# Mutating a minibinder against a Dorea DUF4351 protein

The target is a DUF4351 domain-containing protein from an unclassified Dorea, possibly just one domain of it.

Target sequence: MKDSQKKSTVLEGYTYFVEKVRENQRQEMNLEEAVDSAIKDCIDNHVLEDFFKNRRDEVKKMTHLDYTWEKRERLIRMEEYADGKAEGMREGEAAGMLKGKAAGIREGEAVGKLKGKIDSLMEILQELGDVPEALQTRIKSEKDLQVLTSWLKAVARADSVEEFQAKAGLL

Starting minibinder, 73 residues: SSAIDEVVREFGLSPRERALLREIVEEQSPVLGGRSLAAAFASEVLKEGKEKSPDRSPLEILLEFRRFPRRQR

This is the structural model for those sequences.
């Protein structure tokens, strides 16, 4: 009777690795030690074995360099980020903020969301073809996130700038 | 070239797929300690997805990857 094993998919192995890193950190390893121990555990248990063996030196080197520039507070936030990912994370870094900045941060977040959607929409449209200047101005001036979201849905189904305009009601 | 740009070229990703890949790498970089490792995982996910289901687009594969690392109890 064999007791193994089906190889994990890449996604299953990724999840196992991240959970192992966190478990190791809860046992008071620093991030570098936690990652290194998790990689060894993955190899020993045949989780992403080829991926980690083929990249062992690169992964260890990257975690050494990146970790020495990271702060302890980011490790705590990474745990909360993983937990809060389903609900929208943007408020995770509010911990430790001064109360006097809350209103400015909320406005900055709204502006950032608008810019992000506009930039994504423009990037996709420019790949479809020439974007008339009037259309660029209309898109860049839009301040309603719901409208921009509907336009992103329209552009996902469009094969040309003209088809996007028809679907978005911007003819 | 960035690691994201290399994945885009290797798999011929559309602009929509590129934007999604960028979001995934940004979300995962703090957990993995770097953008290069996050991009390497995304590349491996794309390779496996194409091999197992050639009819799936990179968009579908990346959306699955974005959703998959759910918290277990």
């Amino acid at each position: 009777m064999k007791d193994s094993q089906k190889k994990s998919t890449v996604l299953e192995g990724y999840t196992y690795f991240v959970e192992k890193v966190r478990e190791n950190q809860r046992q008071e390893m620093n991030l570098e030690e936690a990652v290194d121990s998790a990689i060894k555990d993955c190899i020993d248990n045949h989780v992403l074995e080829d991926f980690f063996k083929n990249r062992r030196d690169e992964v260890k080197k990257m975690t050494h360099l990146d970790y020495t520039w990271e702060k302890r507070e980011r490790l705590i936030r990474m745990e909360e980020y993983a937990d809060g990912k389903a609900e929208g994370m943007r408020e995770g870094e509010a911990a430790g903020m001064l109360k006097g900045k809350a209103a400015g941060i909320r406005e900055g977040e709204a502006v950032g969301k608008l810019k992000g959607k506009i930039d994504s929409l423009m990037e996709i449209l420019q790949e479809l073809g020439d974007v008339p200047e009037a259309l660029q101005t209309r898109i860049k001036s839009e301040k309603d996130l719901q409208v921009l979201t509907s336009w992103l849905k329209a552009v996902a189904r469009a094969d040309s700038v003209e088809e996007f305009q028809a679907k978005a009601g911007l003819l | 070239s960035s690691a994201i740009d290399e994945v885009v070229r290797e798999f011929g990703l559309s602009p929509r797929e590129r934007a999604l890949l960028r979001e995934i790498v940004e979300e995962q970089s703090p957990v993995l300690g770097g953008r290069s490792l996050a991009a390497a995982f995304a590349s491996e996910v794309l390779k496996e997805g194409k091999e197992k289901s050639p009819d799936r687009s990179p968009l579908e594969i990346l959306l699955e990857f974005r959703r998959f690392p759910r918290r277990q109890r």

The site is mostly helical, with a hydrophobic surface formed by target V10, L11, Y14, F17, V18, L48, F51, F52 and M62. The starting binder covers it with helices 2, 3 and 4. Each variant is compared with its parent, the best design up to that point. All structures and outcomes here are computed predictions, not measurements.

## L32M

Given L32M, the model would expect essentially unaltered binding. In helix 2, methionine rests against target Y14 and F17 just as leucine does, suggesting that either hydrophobic side chain suits this aromatic patch. The parent stays.

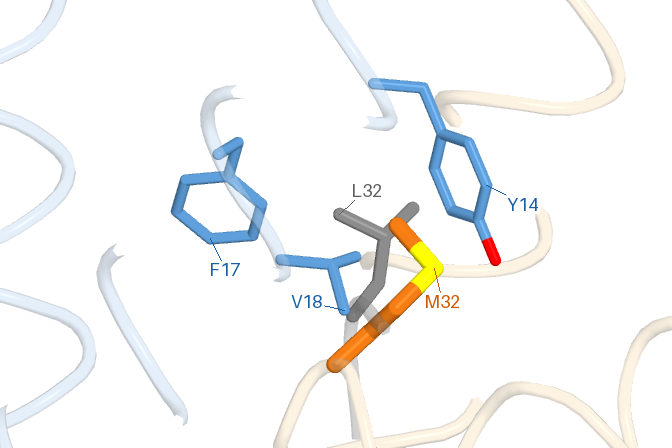
L32M beside target Y14, F17 and V18, with the old side chain gray, the new one orange and target residues blue. Dashes in these pictures mark polar contacts in a single prediction; a bond that most other predictions lack is treated as absent in the text.

## R16K/S36G/A40M/E64Q

My guess, going by the prediction, is that R16K/S36G/A40M/E64Q leaves binding about unchanged. Binder K16 keeps target A156 and adds L128, while binder Q64 stays on target L11. In helix 3, G36 trades contact with target M62 for a backbone hydrogen bond to target D66, and M40 reaches beyond target F51 to R55, E58, V59 and M62. The broader contact brings no net gain, so nothing is kept.

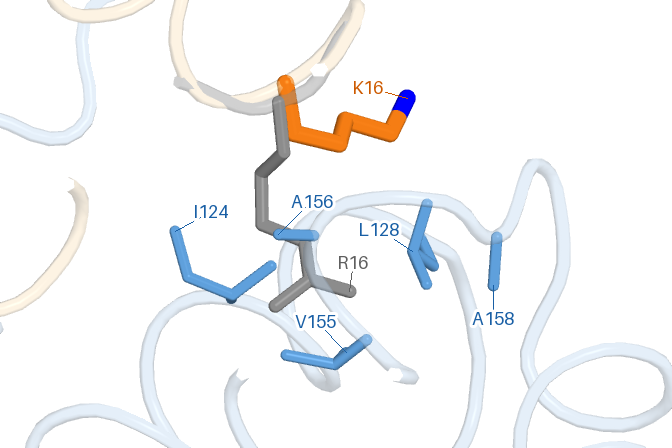
R16K near target L128 and A156, with the old binder laid onto the new pose.

## S36A/Q72N

Predicted binding after S36A/Q72N is stronger. Binder A36 meets target M62 as serine did, while position 72 in helix 4 gives up a faint touch on target E19. Alanine may suit both the helix and its nonpolar neighbor better, but the pose shifts and neither mutation is isolated. Both go into the new parent.

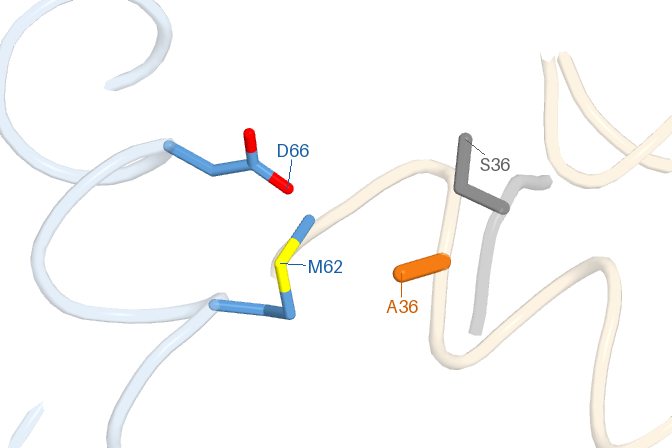
S36A with target M62 and D66.

## L37E/E48D

Introduce L37E/E48D and what you get is a predicted decline in binding. In helix 3, L37 nestles against target F17, F51 and V59, whereas glutamate only grazes F51. Binder E48 hydrogen-bonds to target S8 and the backbone of T9 and V10, but the shorter aspartate holds only V10. The pose shifts, and binder A36 and A40 lose contacts too. Either charge on a hydrophobic patch or lost reach could be responsible, and both mutations are dropped.

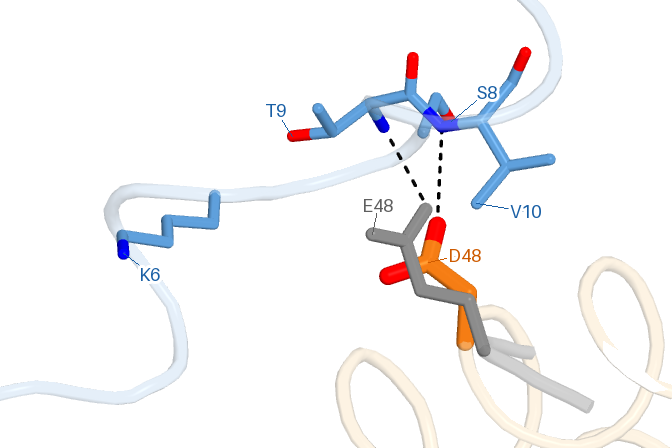
E48D with target K6, S8, T9 and V10.

## A36Y/N72E

Given A36Y/N72E, the model would expect improved binding. Where binder A36 reaches only target M62, tyrosine spreads across R55, E58, V59 and M62. Its ring plausibly suits their nonpolar surfaces, including the stems of the charged side chains. Binder E72 just brushes target R22. As the pose shifts, binder G33 gains a backbone hydrogen bond to target T63, and binder R16 loses its bonds to target A158 and D159. This becomes the parent.

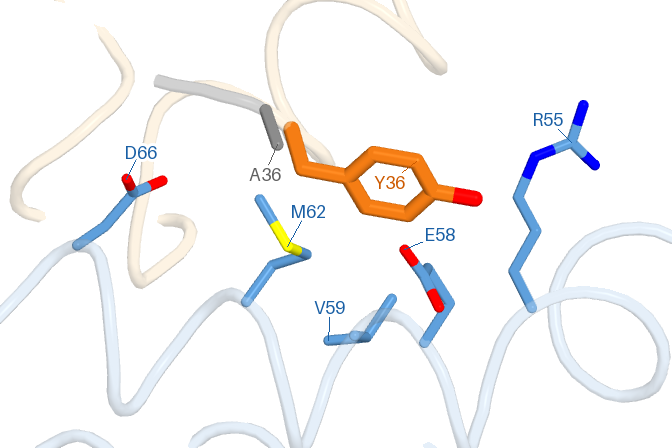
A36Y with target R55, E58, V59, M62 and D66.

## R16Y/G33S

My reading of the prediction is that R16Y/G33S weakens binding. In helix 2, R16 lies against a second target patch, I124, L128 and A156, while tyrosine finds no lasting partner. Binder S33, in a loop, gains hydrogen bonds to target D66, but the pose shifts and binder S14, E17 and R35 lose contacts. Those losses may outweigh the gain. We keep the parent.

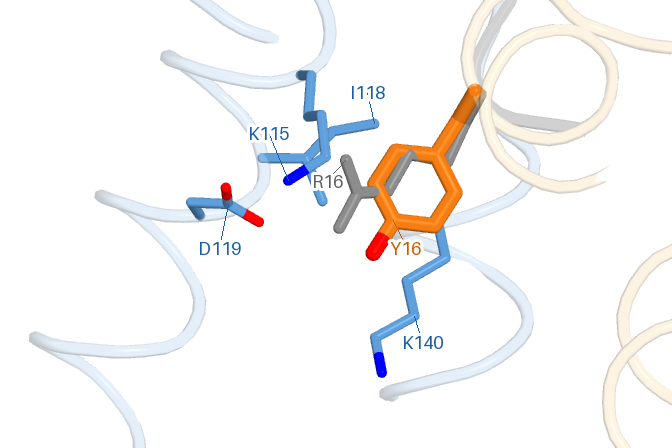
R16Y near target K115, I118, D119 and K140, with the old binder laid onto the new pose.

## E48L/F68Y

Predicted binding after E48L/F68Y is far weaker, and the model cannot place the binder reliably. Leucine's side chain cannot make the hydrogen bonds that binder E48 forms with target S8, T9 and V10. Tyrosine adds a hydroxyl to binder F68, which sits on target L11 from helix 4. Losing the polar anchor is a plausible cause, though unproven, and the pair is discarded.

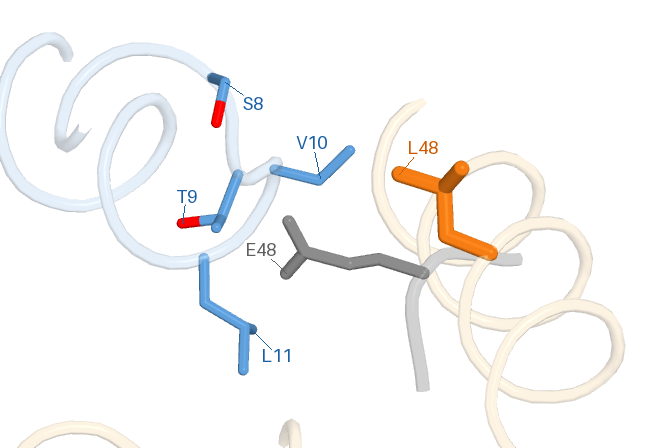
E48L with target S8, T9, V10 and L11.

## Y36A

Introduce Y36A and you get a drop in predicted binding. Alanine keeps target M62 but gives up R55, E58 and V59. Binder G33 and D55 also lose their bonds to the target, although binder R16 regains its own. This reversion leaves binder E72 in place, so it shows that the model prefers tyrosine in its own right, probably for its wider coverage. Y36 stays.

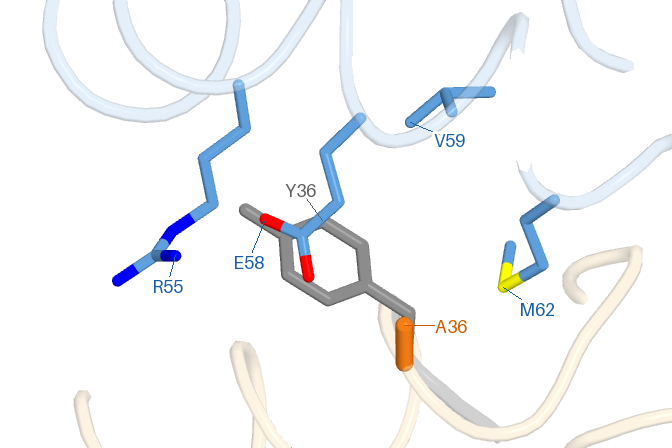
Y36A with target R55, E58, V59 and M62.

## R73Q

Given R73Q, the model would expect much the same binding. The binder's last residue goes from no stable contact to a glancing one with target E79, apparently too peripheral to matter. A salt bridge between binder D55 and target K113 disappears without evident cost. The parent is unchanged.

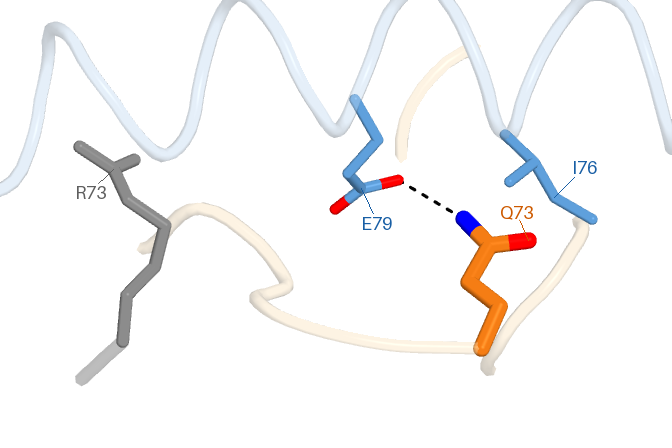
R73Q near target I76 and E79, with the old binder laid onto the new pose.

## R71M

My guess from the model is that R71M leaves binding about where it was. Neither side chain at this helix 4 position engages the target consistently, which may be why its charge matters little. Elsewhere, binder R67 gains a hydrogen bond to target S120 and binder D55 loses its salt bridge. The mutation is not kept.

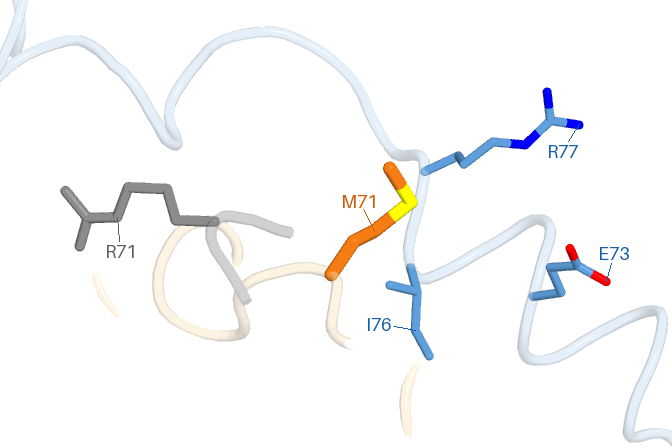
R71M near target E73, I76 and R77, with the old binder laid onto the new pose.

## S29N/P30H/F41Y/F68I

Predicted binding after S29N/P30H/F41Y/F68I is much weaker, with no trustworthy pose. Binder S29 and P30 hardly engage the target, though replacing them could reshape helix 2. Binder F41, in helix 3, sits among target Y14, F17, L48, F51 and F52, where a hydroxyl may be hard to accommodate. Isoleucine also replaces the ring that binder F68 lays on target L11. The blame cannot be divided, and all are dropped.

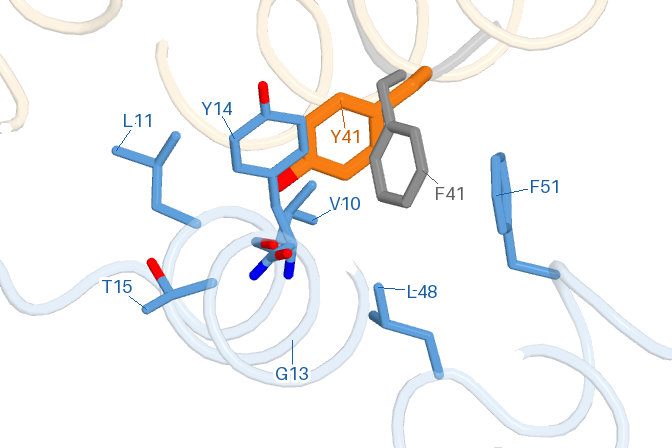
F41Y near target Y14, L48 and F51, with the variant laid onto the parent's pose.

## K47R

Introduce K47R and what you get is no real shift in predicted binding. This helix 3 position stays positive and stays without a regular target partner. The pose moves, and binder D55 and R66 lose salt bridges to target K113 and E127, suggesting that those outlying pairs contribute little. The parent stands.

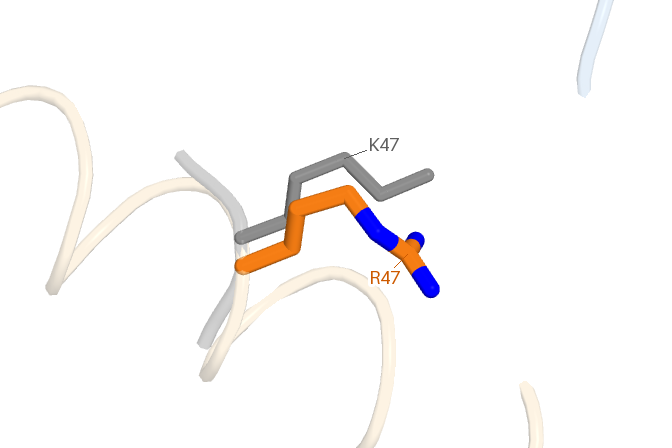
K47R, with no target residue close enough to be drawn.

## P69I

Given P69I, the model would expect better binding. Both residues touch target Y14, but isoleucine offers more hydrophobic surface and restores a backbone NH to helix 4, either of which could help. Farther away, binder R16 regains bonds to target A158 and D159, and binder L63 meets target E123, while binder E17, V45 and E60 lose contacts. The contacts alone don't settle the cause. I69 joins the parent.

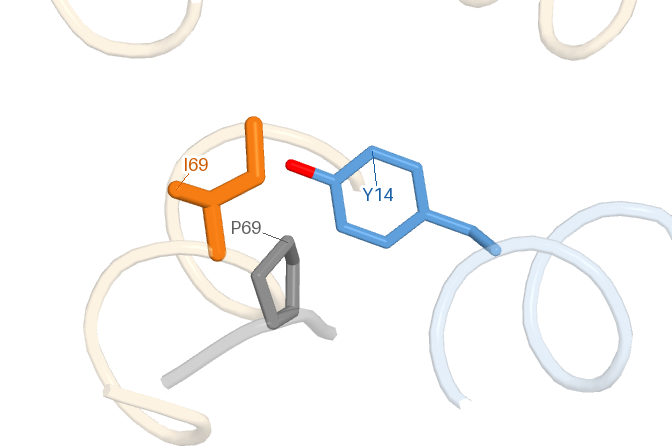
P69I against target Y14.

## P15Y/R35K

My guess, following the model, is that P15Y/R35K leaves binding roughly unchanged. Binder P15 skims target A156, whereas tyrosine leans on target D159 and hydrogen-bonds to it. Binder K35 preserves the backbone hydrogen bond to target D66 and adds a salt bridge to target E73. Such polar contacts may barely repay the cost of displacing water. Neither mutation is retained.

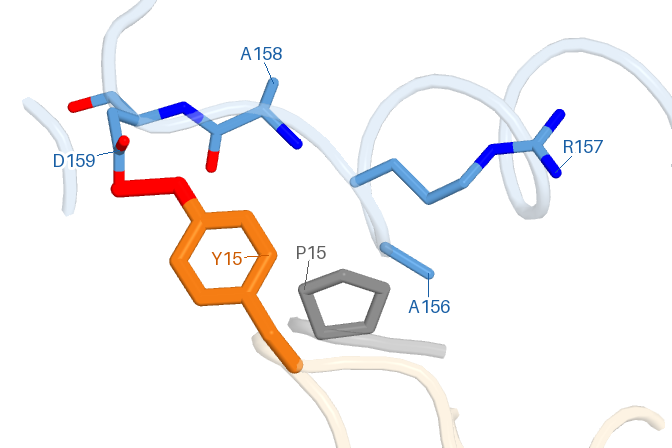
P15Y with target A156, R157, A158 and D159.

## R35E/F41Y/E51D/L59M

Predicted binding after R35E/F41Y/E51D/L59M is weaker. Binder Y41 hydrogen-bonds to the backbone of target G13 and Y14, and trades contact with F17 for V10. Binder E35 keeps the backbone bond to target D66 but brings negative charge near that acid. Binder position 51 remains out of contact, and binder M59 meets target I124 and A156 as leucine does. The hydroxyl and the charge reversal are both suspects, and the parent stays.

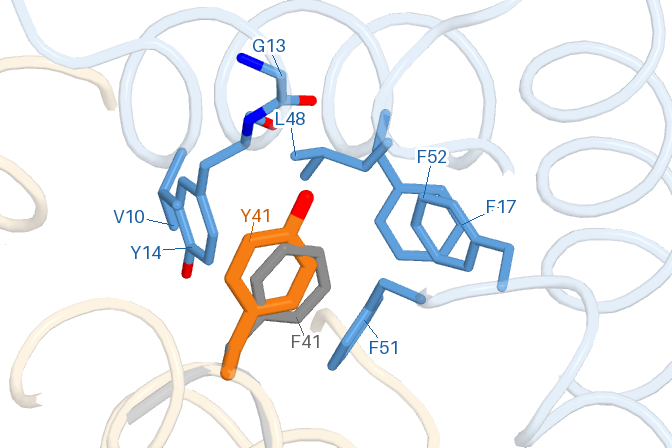
F41Y among target V10, G13, Y14, F17, L48, F51 and F52.

## K52F/E60S/F68H/R73Q

Introduce K52F/E60S/F68H/R73Q and you get an improvement in predicted binding. In helix 3, K52 only grazes target T9, while phenylalanine rests against target K6. Binder H68 keeps phenylalanine's contact with target L11, gives up Y14, and hydrogen-bonds to T15 and the L11 backbone. Binder S60 abandons target K117 and L152, and binder Q73 has no lasting partner.

The pose shifts, releasing target A156 and bringing binder Q28, V45 and E64 onto target Y14 or L11. A closer fit at the main site may explain the gain, though no single mutation can claim it. All are carried forward.

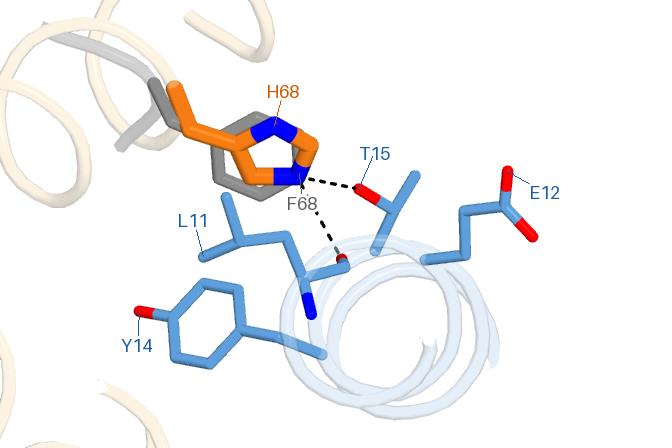
F68H with target L11, E12, Y14 and T15, with the old binder laid onto the new pose.

## L59F/R66L

Given L59F/R66L, the model would expect greatly diminished binding, and it finds no convincing pose. Neither helix 4 residue holds a stable target contact in the parent, so the interface doesn't explain this. Added bulk or lost charge might disturb the binder's own fold. Both mutations are discarded.

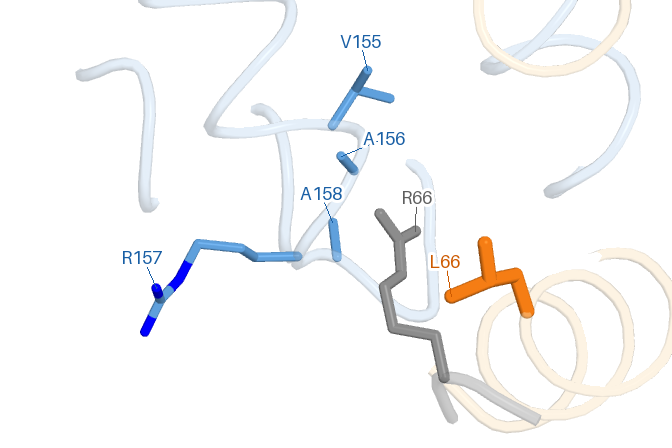
R66L near target V155, A156, R157 and A158, with the variant laid onto the parent's pose.

## What this target wants from a binder

The best design combines S36Y/K52F/E60S/F68H/P69I/Q72E/R73Q. Its predicted binding is far better than the starting design's, and the model is confident in its interface.

Final sequence: SSAIDEVVREFGLSPRERALLREIVEEQSPVLGGRYLAAAFASEVLKEGKEFSPDRSPLSILLEFRRHIRREQ

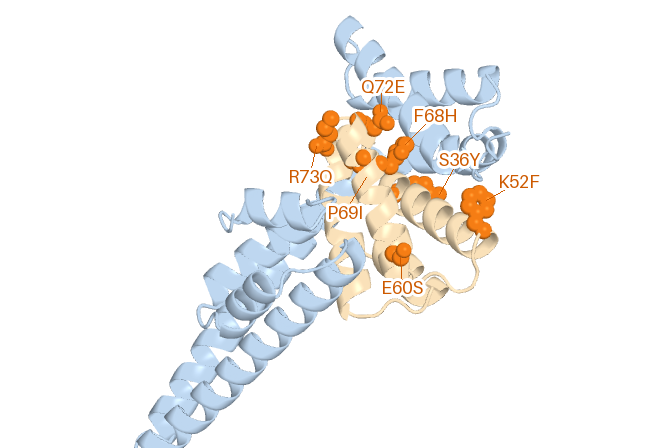
The final complex, with the target pale blue, the binder pale orange and side chains that differ from the start as orange spheres.

The predictions favor a hydrophobic center, with binder L37 and F41 against target F17, F51 and their neighbors. Binder L32, F65 and I69 cover target Y14, and binder V45 meets target V10 and L11. Methionine is tolerated at binder position 32. The clearest individual preferences are tyrosine over alanine at 36, beside target V59 and M62, and isoleucine over proline at 69.

Around that center, the favored design uses polar groups with specific partners. Binder E48 hydrogen-bonds to the target's S8–V10 stretch, binder H68 to target L11 and T15, and binder Q28 to target Y14. Binder E44 forms a salt bridge with target R55, while the binder backbone at 33 and 35 bonds to target T63 and D66.

The predictions argue against charge at binder position 37, tyrosine at 41, a shorter or nonpolar residue at 48, and the R16Y/G33S and L59F/R66L pairs, although all these changes were tested only in combination. Swaps at binder positions 47, 71 and 73 do little, and extra contacts at the rim do not reliably improve predicted binding.